# Redesigning a nanobody surface against XisI

The surface that the binder covers on the bacterial protein XisI is strongly acidic, with a few greasy patches and one basic residue. It combines the face of one helix, the start of another, a loop just before that second helix, and a strand. The binder is a nanobody, a single antibody domain that reaches its target mainly through three loops, CDR1, CDR2 and CDR3. All the structures and binding outcomes below come from computation; none has been measured in a laboratory.

Target, XisI protein (possibly one domain of it): MDSNSIKQYQACIKQLLSEYETLNTDWSTIETIFDDIQMRYLVLRIGWNNQQRIHLCLIHIDIKDDMVVIQANNTEDMLDDELVALGIPHEKIFPGILPPNIQEHLKHGKLG

Starting nanobody: EVQLVESGGGLVQAGGSLRLSCAASGSISNFFRIGWYRQAPGKQRVVVASISSLGSIIYSNSVKGRFTISRDNAKNTVYLQMNSLKPEDTAVYYCWLRKDIRLSYWGQGTQVTVSS

In silico complex, binder last:
């Protein structure tokens, strides 16, 4: 995959994840972490509920081995469908959230 | 709590047009995401189009150039204009709204059937 495709995937991911920045509450903020060098993209919810620390990873996406890897999704959004709609080919999206044996099965290409 | 009611579905010939409407019982001006999903028989529910709180619009590749999503905040209504309809567009179309990461509201669905 050439650098133009990587830049395009980075732009799609950042476009999608930036929308979560609107989800601040009285006791929490959303922090996005966009690292184009390490190709890691995170959405965190950070704050306090009374005396309880809130620190949650809502979404974690990597670009790794020319794939867009969904490492965490603690939302009700269908992130893979949203990324496809933004222009990332379905075959370039990999469910890093699944157990290793299921991931290995998918890498052999038979089930998609 | 928000309730969503779809209307405008029906039977239409291939190449025709339909306009779906989704009326919300509350304000849609402070939503996180709002949009349309569809579910064909025996298939999973998939995104058709969505609008973010920042005004970004996303279409699935299968409907780009044919479908247009819009909203009227004063009427608390979201629309889906569907042009150049194909038999593969046959599905139940659901209006959907999200207020936070897990506060999803779904409409009851409206059937769209495209005959060849």
């Amino acid at each position: 995959m050439d650098s133009n495709s990587i830049k395009q995937y980075q732009a799609c991911i950042k476009q999608l994840l930036s929308e979560y920045e609107t989800l601040n509450t009285d006791w929490s903020t959303i922090e996005t972490i966009f690292d184009d060098i390490q190709m890691r993209y995170l959405v965190l919810r950070i704050g306090w509920n009374n005396q309880q620390r809130i620190h949650l990873c809502l979404i974690h996406i990597d670009i790794k081995d020319d794939m867009v890897v969904i490492q965490a999704n603690n939302t009700e959004d269908m992130l893979d469908d949203e990324l496809v709609a933004l222009g990332i080919p379905h075959e370039k999206i990999f469910p890093g959230i699944l157990p290793p044996n299921i991931q290995e099965h998918l890498k052999h290409g038979k089930l998609g | 709590e928000v309730q969503l009611v779809e209307s405008g579905g029906g039977l239409v010939q291939a190449g025709g047009s339909l306009r779906l409407s989704c009326a919300a019982s509350g304000s849609i001006s402070n939503f996180f995401r709002i949009g349309w999903y569809r579910q064909a028989p025996g298939k999973q529910r998939v995104v058709v189009a969505s609008i973010s709180s920042l005004g970004s619009i996303i279409y699935s590749n299968s409907v780009k150039g044919r479908f247009t999503i819009s909203r009227d905040n004063a009427k608390n209504t979201v629309y889906l204009q569907m042009n150049s309809l194909k038999p593969e567009d046959t599905a139940v179309y659901y209006c959907w709204l999200r207020k936070d990461i897990r506060l999803s509201y779904w409409g009851q669905g409206t059937q769209v059937t495209v005959s060849s």

Numbering runs sequentially along each chain as shown, so it may differ from standard antibody schemes.

On the target, Glu19, Tyr20 and Thr22 line the first helix, with Leu23 just beyond it. Glu76 and Asp77 sit in the loop, Ala85 and Leu86 in the second helix, and Arg45 and Leu58 in strands. In the starting model, the binder's CDR1 places Phe32 and Arg33 near Glu19 and Tyr20, CDR2 lies along the first helix, and CDR3 brings Arg98, Asp100 and Ile101 to the loop and strands. Each candidate below is compared with the incumbent, the best design so far.

## S53N in CDR2

Applied to the incumbent, the S53N swap is predicted to be binding-neutral, and the incumbent stays. The binder's Ser53 hydrogen-bonds to the target's Thr22. Asn53 has no reliably modelled contacts, so its replacement interaction is unknown. Both side chains are small, polar and uncharged, which probably helps explain the tolerance.

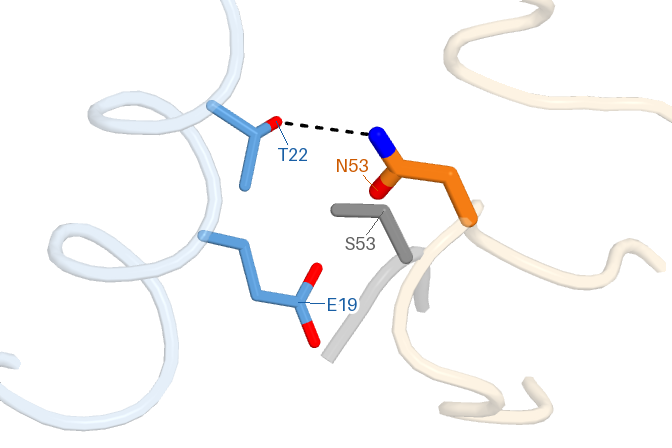
S53N in close-up, with target residues Glu19 and Thr22; the old side chain is gray, the new one orange and the target blue. In every panel, a dashed line is a polar contact in that particular model; only those that persist from model to model count as bonds in the text.

## R33F in CDR1

Now, when it comes to R33F, predicted binding to the target gets worse, and the swap is dropped. The binder's Arg33 forms salt bridges with the target's Glu19 and Asp77, and also hydrogen-bonds to and packs against Tyr20. The model of Phe33 is too uncertain to yield contacts. The likely cost is charge: phenylalanine is aromatic but cannot pair with two acids.

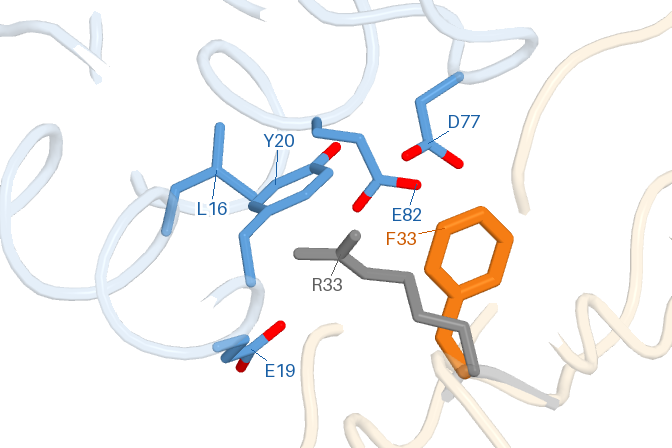
R33F laid onto the earlier design's pose, with target residues Leu16, Glu19, Tyr20, Asp77 and Glu82.

## F32I in CDR1 with R98N in CDR3

In simulations of the complex, the candidate carrying F32I and R98N is predicted to bind less favorably than the incumbent, which remains in place. The binder's Phe32 packs against the target's Glu19, Tyr20 and Leu23. Its Arg98 forms salt bridges with Glu76 and Asp77 and hydrogen-bonds to the backbone of Glu76. Neither new residue has a trustworthy modelled position. The pair gives up an aromatic ring and a positive charge together, so this candidate cannot say which loss matters more.

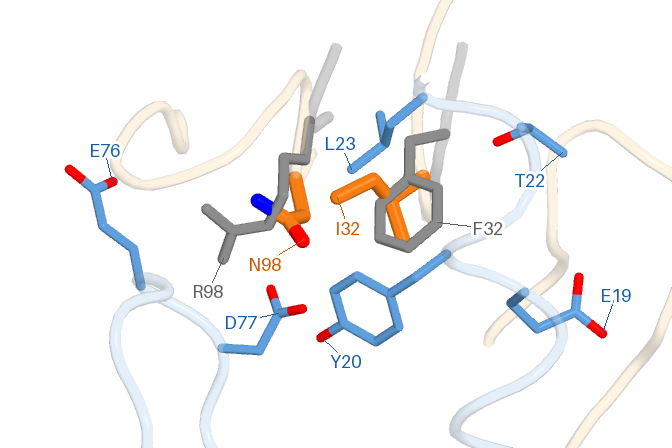
F32I and R98N, with target residues Glu19, Tyr20, Thr22, Leu23, Glu76 and Asp77.

## F32I in CDR1

Here F32I stands alone on the incumbent. Predicted affinity for the target: worsened, so Phe32 stays. That residue covers Glu19, Tyr20 and Leu23 on the target, while the contacts of Ile32 cannot be read with confidence. Isoleucine is greasy too, but smaller and not aromatic, so it probably fills this spot less well. The swap is unfavorable even without R98N, although that does not clear R98N of blame in the pair.

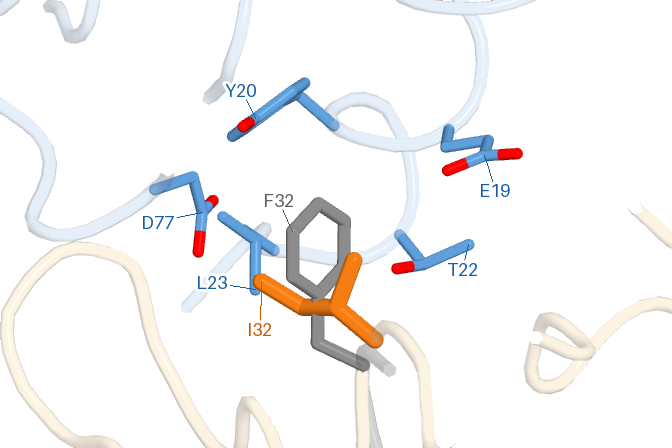
F32I alone, with target residues Glu19, Tyr20, Thr22, Leu23 and Asp77.

## I101L in CDR3

Upon I101L, the complex with the target is predicted to form less readily, and the incumbent holds. The binder's Ile101 packs against Leu58 and Thr75 of the target, and its backbone hydrogen-bonds with the backbone of Glu76. Leu101 has no dependable modelled contacts. Leucine and isoleucine are equally greasy and equal in size, but they branch at different points, so side-chain shape is a plausible reason for the difference.

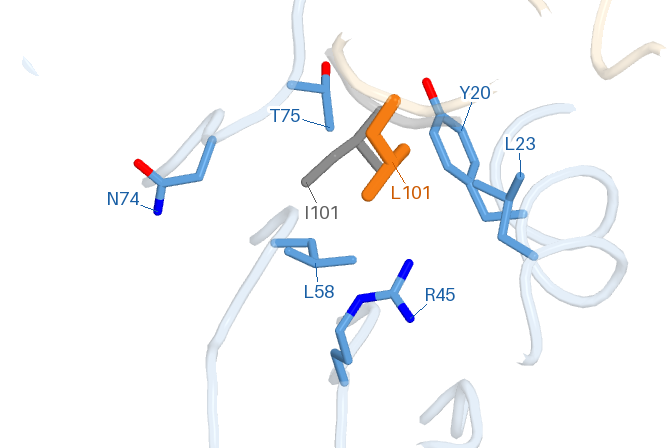
I101L, with target residues Tyr20, Leu23, Arg45, Leu58, Asn74 and Thr75.

## S52Y in CDR2

Applied to the incumbent, S52Y strongly favors binding in the predictions, and the candidate becomes the new incumbent. The original Ser52 only packs against the target's Glu19. Tyr52 packs against both Leu16 and Glu19 and adds a hydrogen bond to Glu82.

The surroundings shift as well. Arg33 on the binder trades its salt bridge with Glu19 for one with Glu82 and loses its contacts with Tyr20, while the backbones of Ser53 and Leu54 gain hydrogen bonds to Glu19. Tyrosine probably suits this spot because its large ring can cover a greasy residue while its hydroxyl meets an acid.

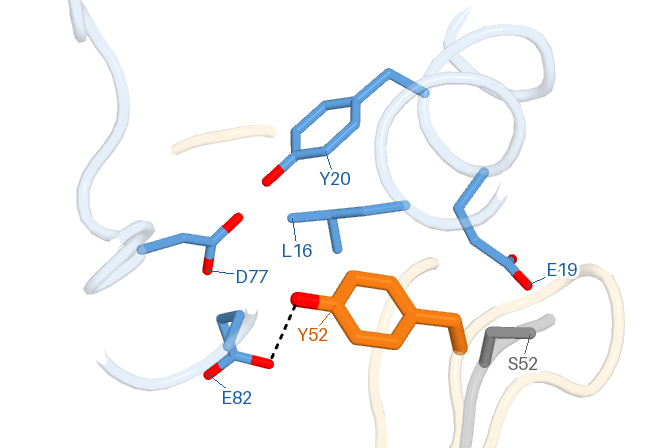
S52Y, with target residues Leu16, Glu19, Tyr20, Asp77 and Glu82.

## S53K in CDR2 with I101N in CDR3

Now, when it comes to S53K together with I101N, predicted binding gets worse, and neither swap is kept. Lys53 keeps its backbone hydrogen bond to the target's Glu19 and its packing on Thr22, but the side-chain hydrogen bond that Ser53 makes to Thr22 is gone. Asn101 makes only light contact with the target and loses the backbone pairing with Glu76. Nearby, the binder's Asp100 also loses its salt bridge with Arg45. Placing a polar side chain where a greasy one sat may contribute, but the two swaps are not separated.

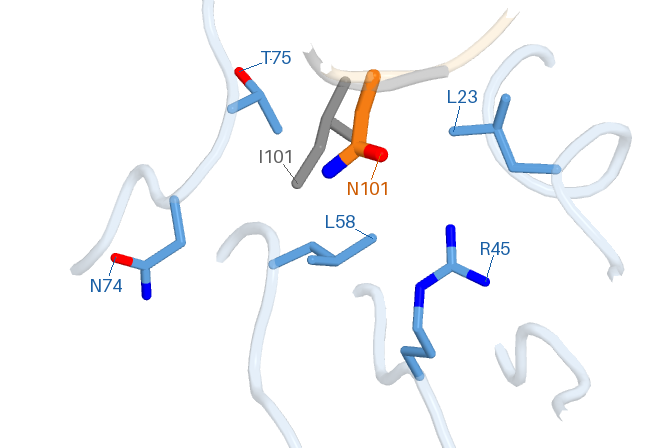
The I101N part of this candidate, with target residues Leu23, Arg45, Leu58, Asn74 and Thr75.

## I101V in CDR3

In simulations of the complex, the I101V candidate is predicted to bind more favorably than the incumbent and takes its place. Ile101 packs on the target's Leu58 and Thr75. Val101 keeps Thr75, exchanges Leu58 for Tyr20, and preserves the backbone pairing with Glu76. Valine is one carbon smaller than isoleucine but has the same branching next to the backbone, so a slightly more compact side chain may simply fit better here.

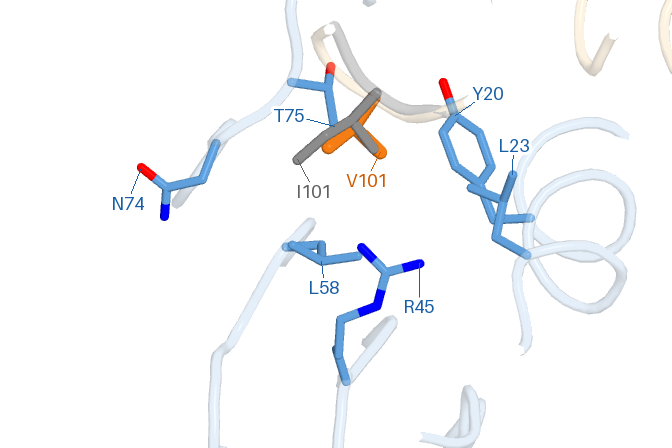
I101V, with target residues Tyr20, Leu23, Arg45, Leu58, Asn74 and Thr75.

## S53T in CDR2

The next swap is S53T. Predicted affinity for the target: maintained, with no change of incumbent. Thr53 keeps the backbone hydrogen bond to Glu19 and the packing on Thr22, though it loses the side-chain hydrogen bond that Ser53 makes to Thr22. Since the outcome barely moves, that one bond seems to carry little weight. Threonine is again small and polar, like the residue it replaces.

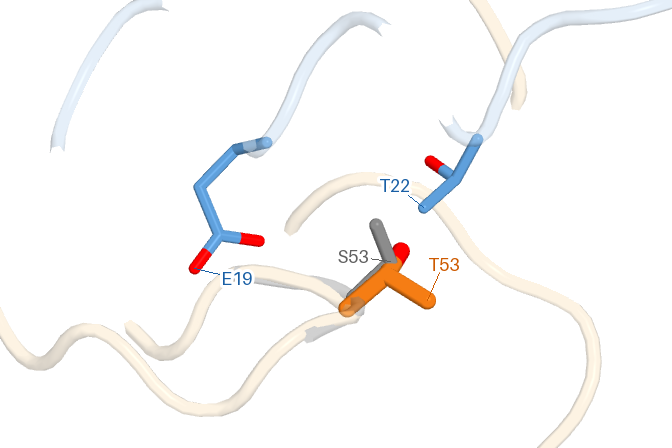
S53T, with target residues Glu19 and Thr22.

## V101G in CDR3

Upon V101G, the complex is predicted to form far less readily, and Val101 stays. In the incumbent, that residue packs on the target's Tyr20 and Thr75 and pairs through its backbone with Glu76. Gly101 cannot be placed confidently. Glycine has no side chain to offer the greasy contact, and it makes the loop more flexible; either could contribute to the large loss.

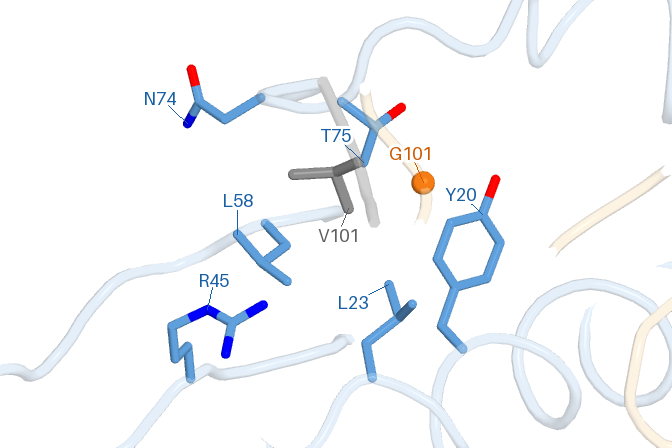
V101G, with target residues Tyr20, Leu23, Arg45, Leu58, Asn74 and Thr75.

## V101Y with S104G in CDR3

Applied to the incumbent, V101Y and S104G together strongly disfavor binding in the predictions, and both are set aside. Tyr101 actually touches more of the target, packing on Arg45, Leu58, Asn74 and Thr75 while keeping the backbone pairing with Glu76. Gly104, however, loses the hydrogen bond that Ser104 makes to Glu76, and Ser56 in CDR2 loses its contacts with Glu19. A bulky ring at 101 may push the binder out of its preferred fit, but the blame cannot be divided between the swaps.

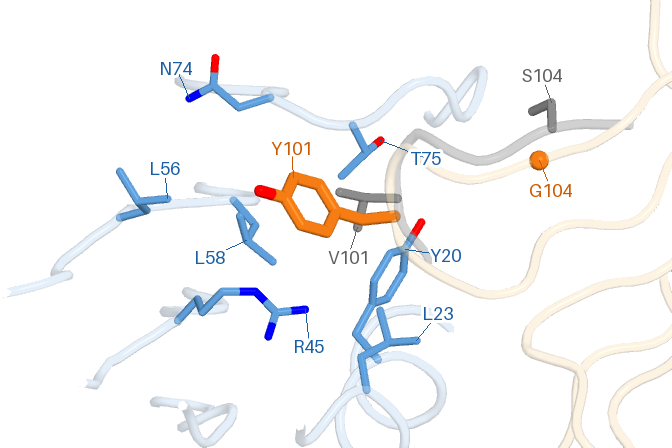
V101Y and S104G, with target residues Tyr20, Leu23, Arg45, Leu56, Leu58, Asn74 and Thr75.

## D100Y in CDR3

Now, when it comes to D100Y, predicted binding gets far worse, so the incumbent keeps Asp100. That aspartate forms a salt bridge with Arg45, a basic residue on a largely acidic target surface. Tyr100 has only a faint contact with Leu23. Val101 gains packing on Leu58, but this evidently does not compensate. The simplest inference is that an uncharged ring cannot replace the lost charge pair.

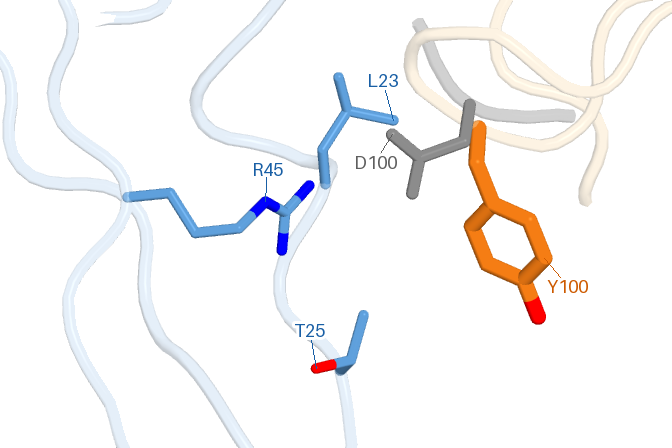
D100Y, with target residues Leu23, Thr25 and Arg45.

## Y52S in CDR2

In simulations of the complex, the Y52S candidate is predicted to bind far less favorably than the incumbent, which stays. This swap restores the starting residue at 52 in the presence of Val101. Tyr52's packing on Leu16 and its hydrogen bond to Glu82 disappear, leaving Ser52 a hydrogen bond to Glu19. The backbone hydrogen bonds from Ser53 and Leu54 to Glu19 vanish too. New framework contact with Asp81 and Ile58 contact with Ala85 do not make up for this. Serine is probably too small to reach what tyrosine covers.

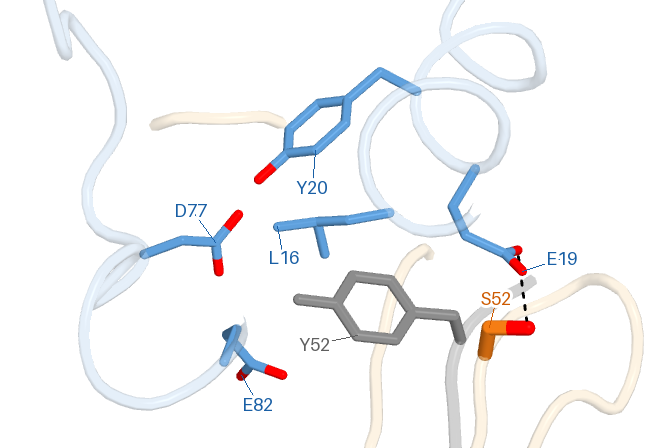
Y52S, with target residues Leu16, Glu19, Tyr20, Asp77 and Glu82.

## R98N in CDR3

R98N now appears by itself. Predicted affinity for the target: greatly worsened, and Arg98 remains. In this incumbent, Arg98 forms a salt bridge with the target's Asp77, whereas Asn98 only grazes that residue. Ser53 and Ser56 in CDR2 also lose backbone hydrogen bonds to Glu19, despite a few new contacts elsewhere. Asparagine is polar but uncharged, so the missing charge is the likely core of the problem.

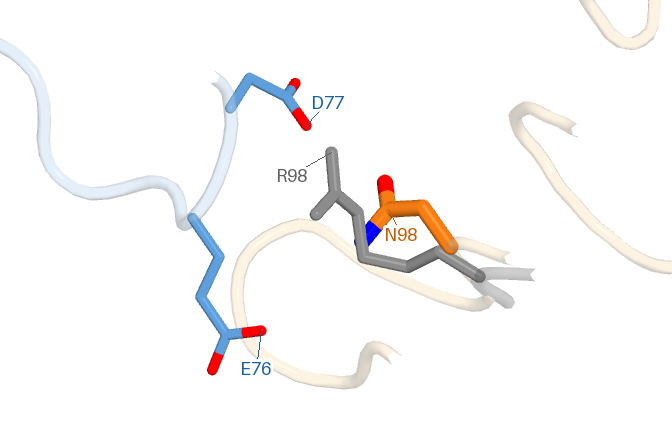
R98N, with target residues Glu76 and Asp77.

## R102A with S104T in CDR3

Upon R102A and S104T, the complex is predicted to form less readily, and the incumbent is unchanged. The listed contacts do not explain this: Ala102 still packs on the target's Glu76, and Thr104 keeps the hydrogen bond to Glu76 while adding one from its backbone. Removing a positive charge beside an acid may be part of the cost, but the pair leaves that unproven.

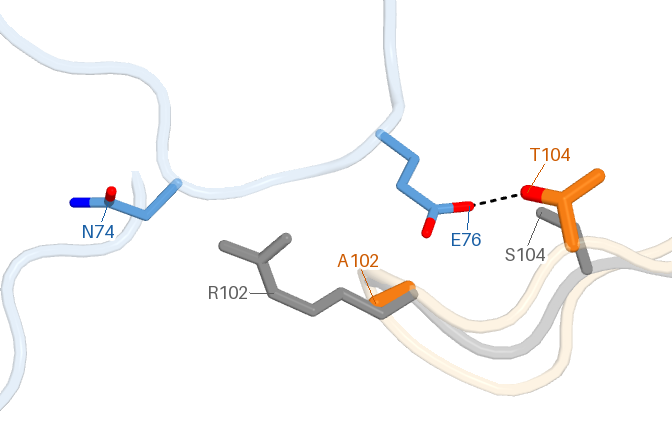
R102A and S104T, with target residues Asn74 and Glu76.

## S56M with I58V in CDR2

Applied to the incumbent, S56M and I58V together favor binding in the predictions, and the candidate becomes the incumbent. Ser56 hydrogen-bonds to the target's Gln15 and Glu19 and packs on Glu19. Met56 gives up the side-chain hydrogen bonds but packs on Gln15, Leu16 and Glu19, keeping its backbone bond to Glu19. Val58 touches the second helix only lightly, where Ile58 packs on Leu86. Added greasy contact from methionine is a reasonable explanation, though the swaps are never tested apart.

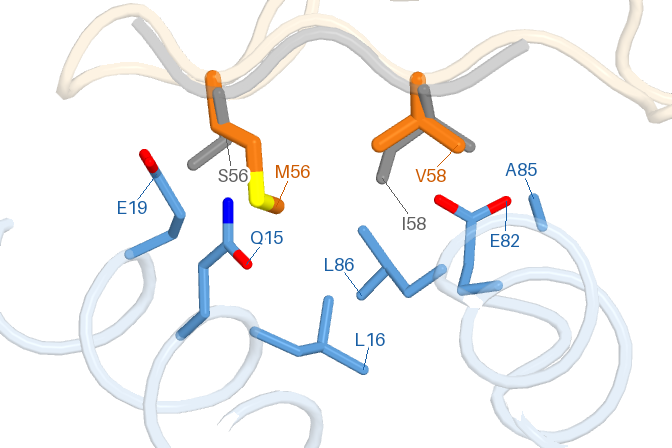
S56M and I58V, with target residues Gln15, Leu16, Glu19, Glu82, Ala85 and Leu86.

## L54H in CDR2

Now, when it comes to L54H, predicted binding gets worse, and Leu54 is retained. His54 reproduces the listed contacts of Leu54: packing on the target's Glu19 and Thr22, and a backbone hydrogen bond to Glu19. The one recorded loss is next door, where Ser53's side chain no longer hydrogen-bonds to the backbone of Glu19. That may matter, but the contacts give no full explanation.

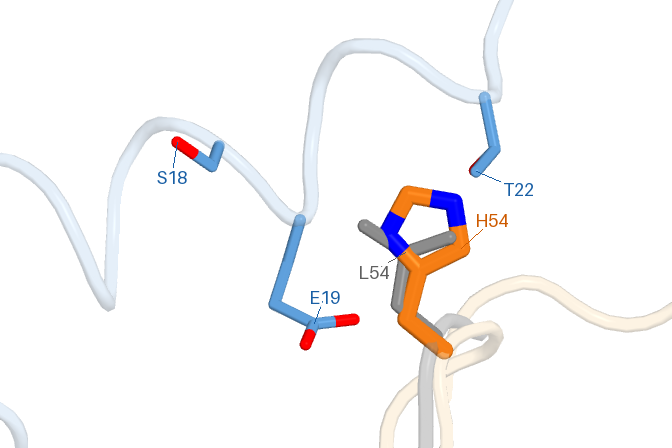
L54H, with target residues Ser18, Glu19 and Thr22.

## The final design

The best design overall carries S52Y, S56M, I58V and I101V, and is predicted to bind far better than the starting nanobody.

Final nanobody: EVQLVESGGGLVQAGGSLRLSCAASGSISNFFRIGWYRQAPGKQRVVVASIYSLGMIVYSNSVKGRFTISRDNAKNTVYLQMNSLKPEDTAVYYCWLRKDVRLSYWGQGTQVTVSS

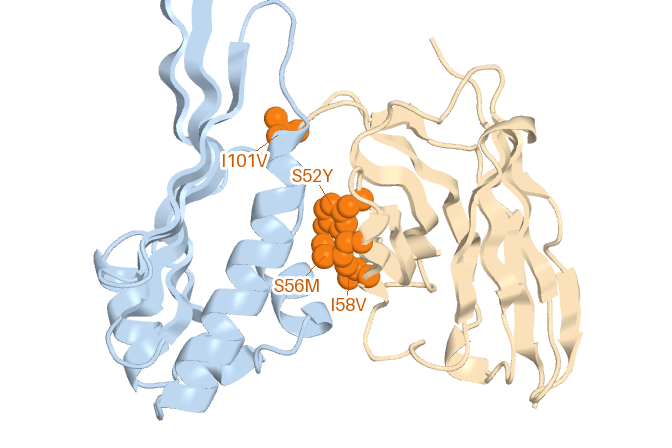
The whole final complex, with the target pale blue, the binder pale orange, and the side chains that differ from the start shown as orange spheres.

## What this target wants from a binder

The predictions favor a binder that answers the target's charges and covers its small greasy patches. Position 52 gives the clearest lesson: tyrosine is strongly preferred to serine in both directions of the swap, reaching Leu16, Glu19 and Glu82 on the target.

Charge matters at three tested positions. Arginine is favored at 33 and 98, facing acids that include Asp77, and aspartate at 100, facing Arg45. The uncharged replacements tried there all fare worse. Arg102 may also help near Glu76, but it was changed only alongside Ser104.

Position 101 favors a compact, greasy side chain branched next to the backbone. Valine does better than isoleucine, while leucine and glycine do worse alone. Asparagine and tyrosine also appear in losing candidates, though each arrives with a second swap. More contacts are therefore not automatically better.

In CDR1, phenylalanine is preferred to isoleucine at 32. In CDR2, leucine is preferred to histidine at 54, and position 53 accepts serine, asparagine or threonine about equally; lysine there remains unresolved. Methionine at 56 with valine at 58 is a favorable pair whose separate contributions are unknown. The predictions advise against removing the charged partners, shrinking Tyr52, or either emptying or overfilling position 101.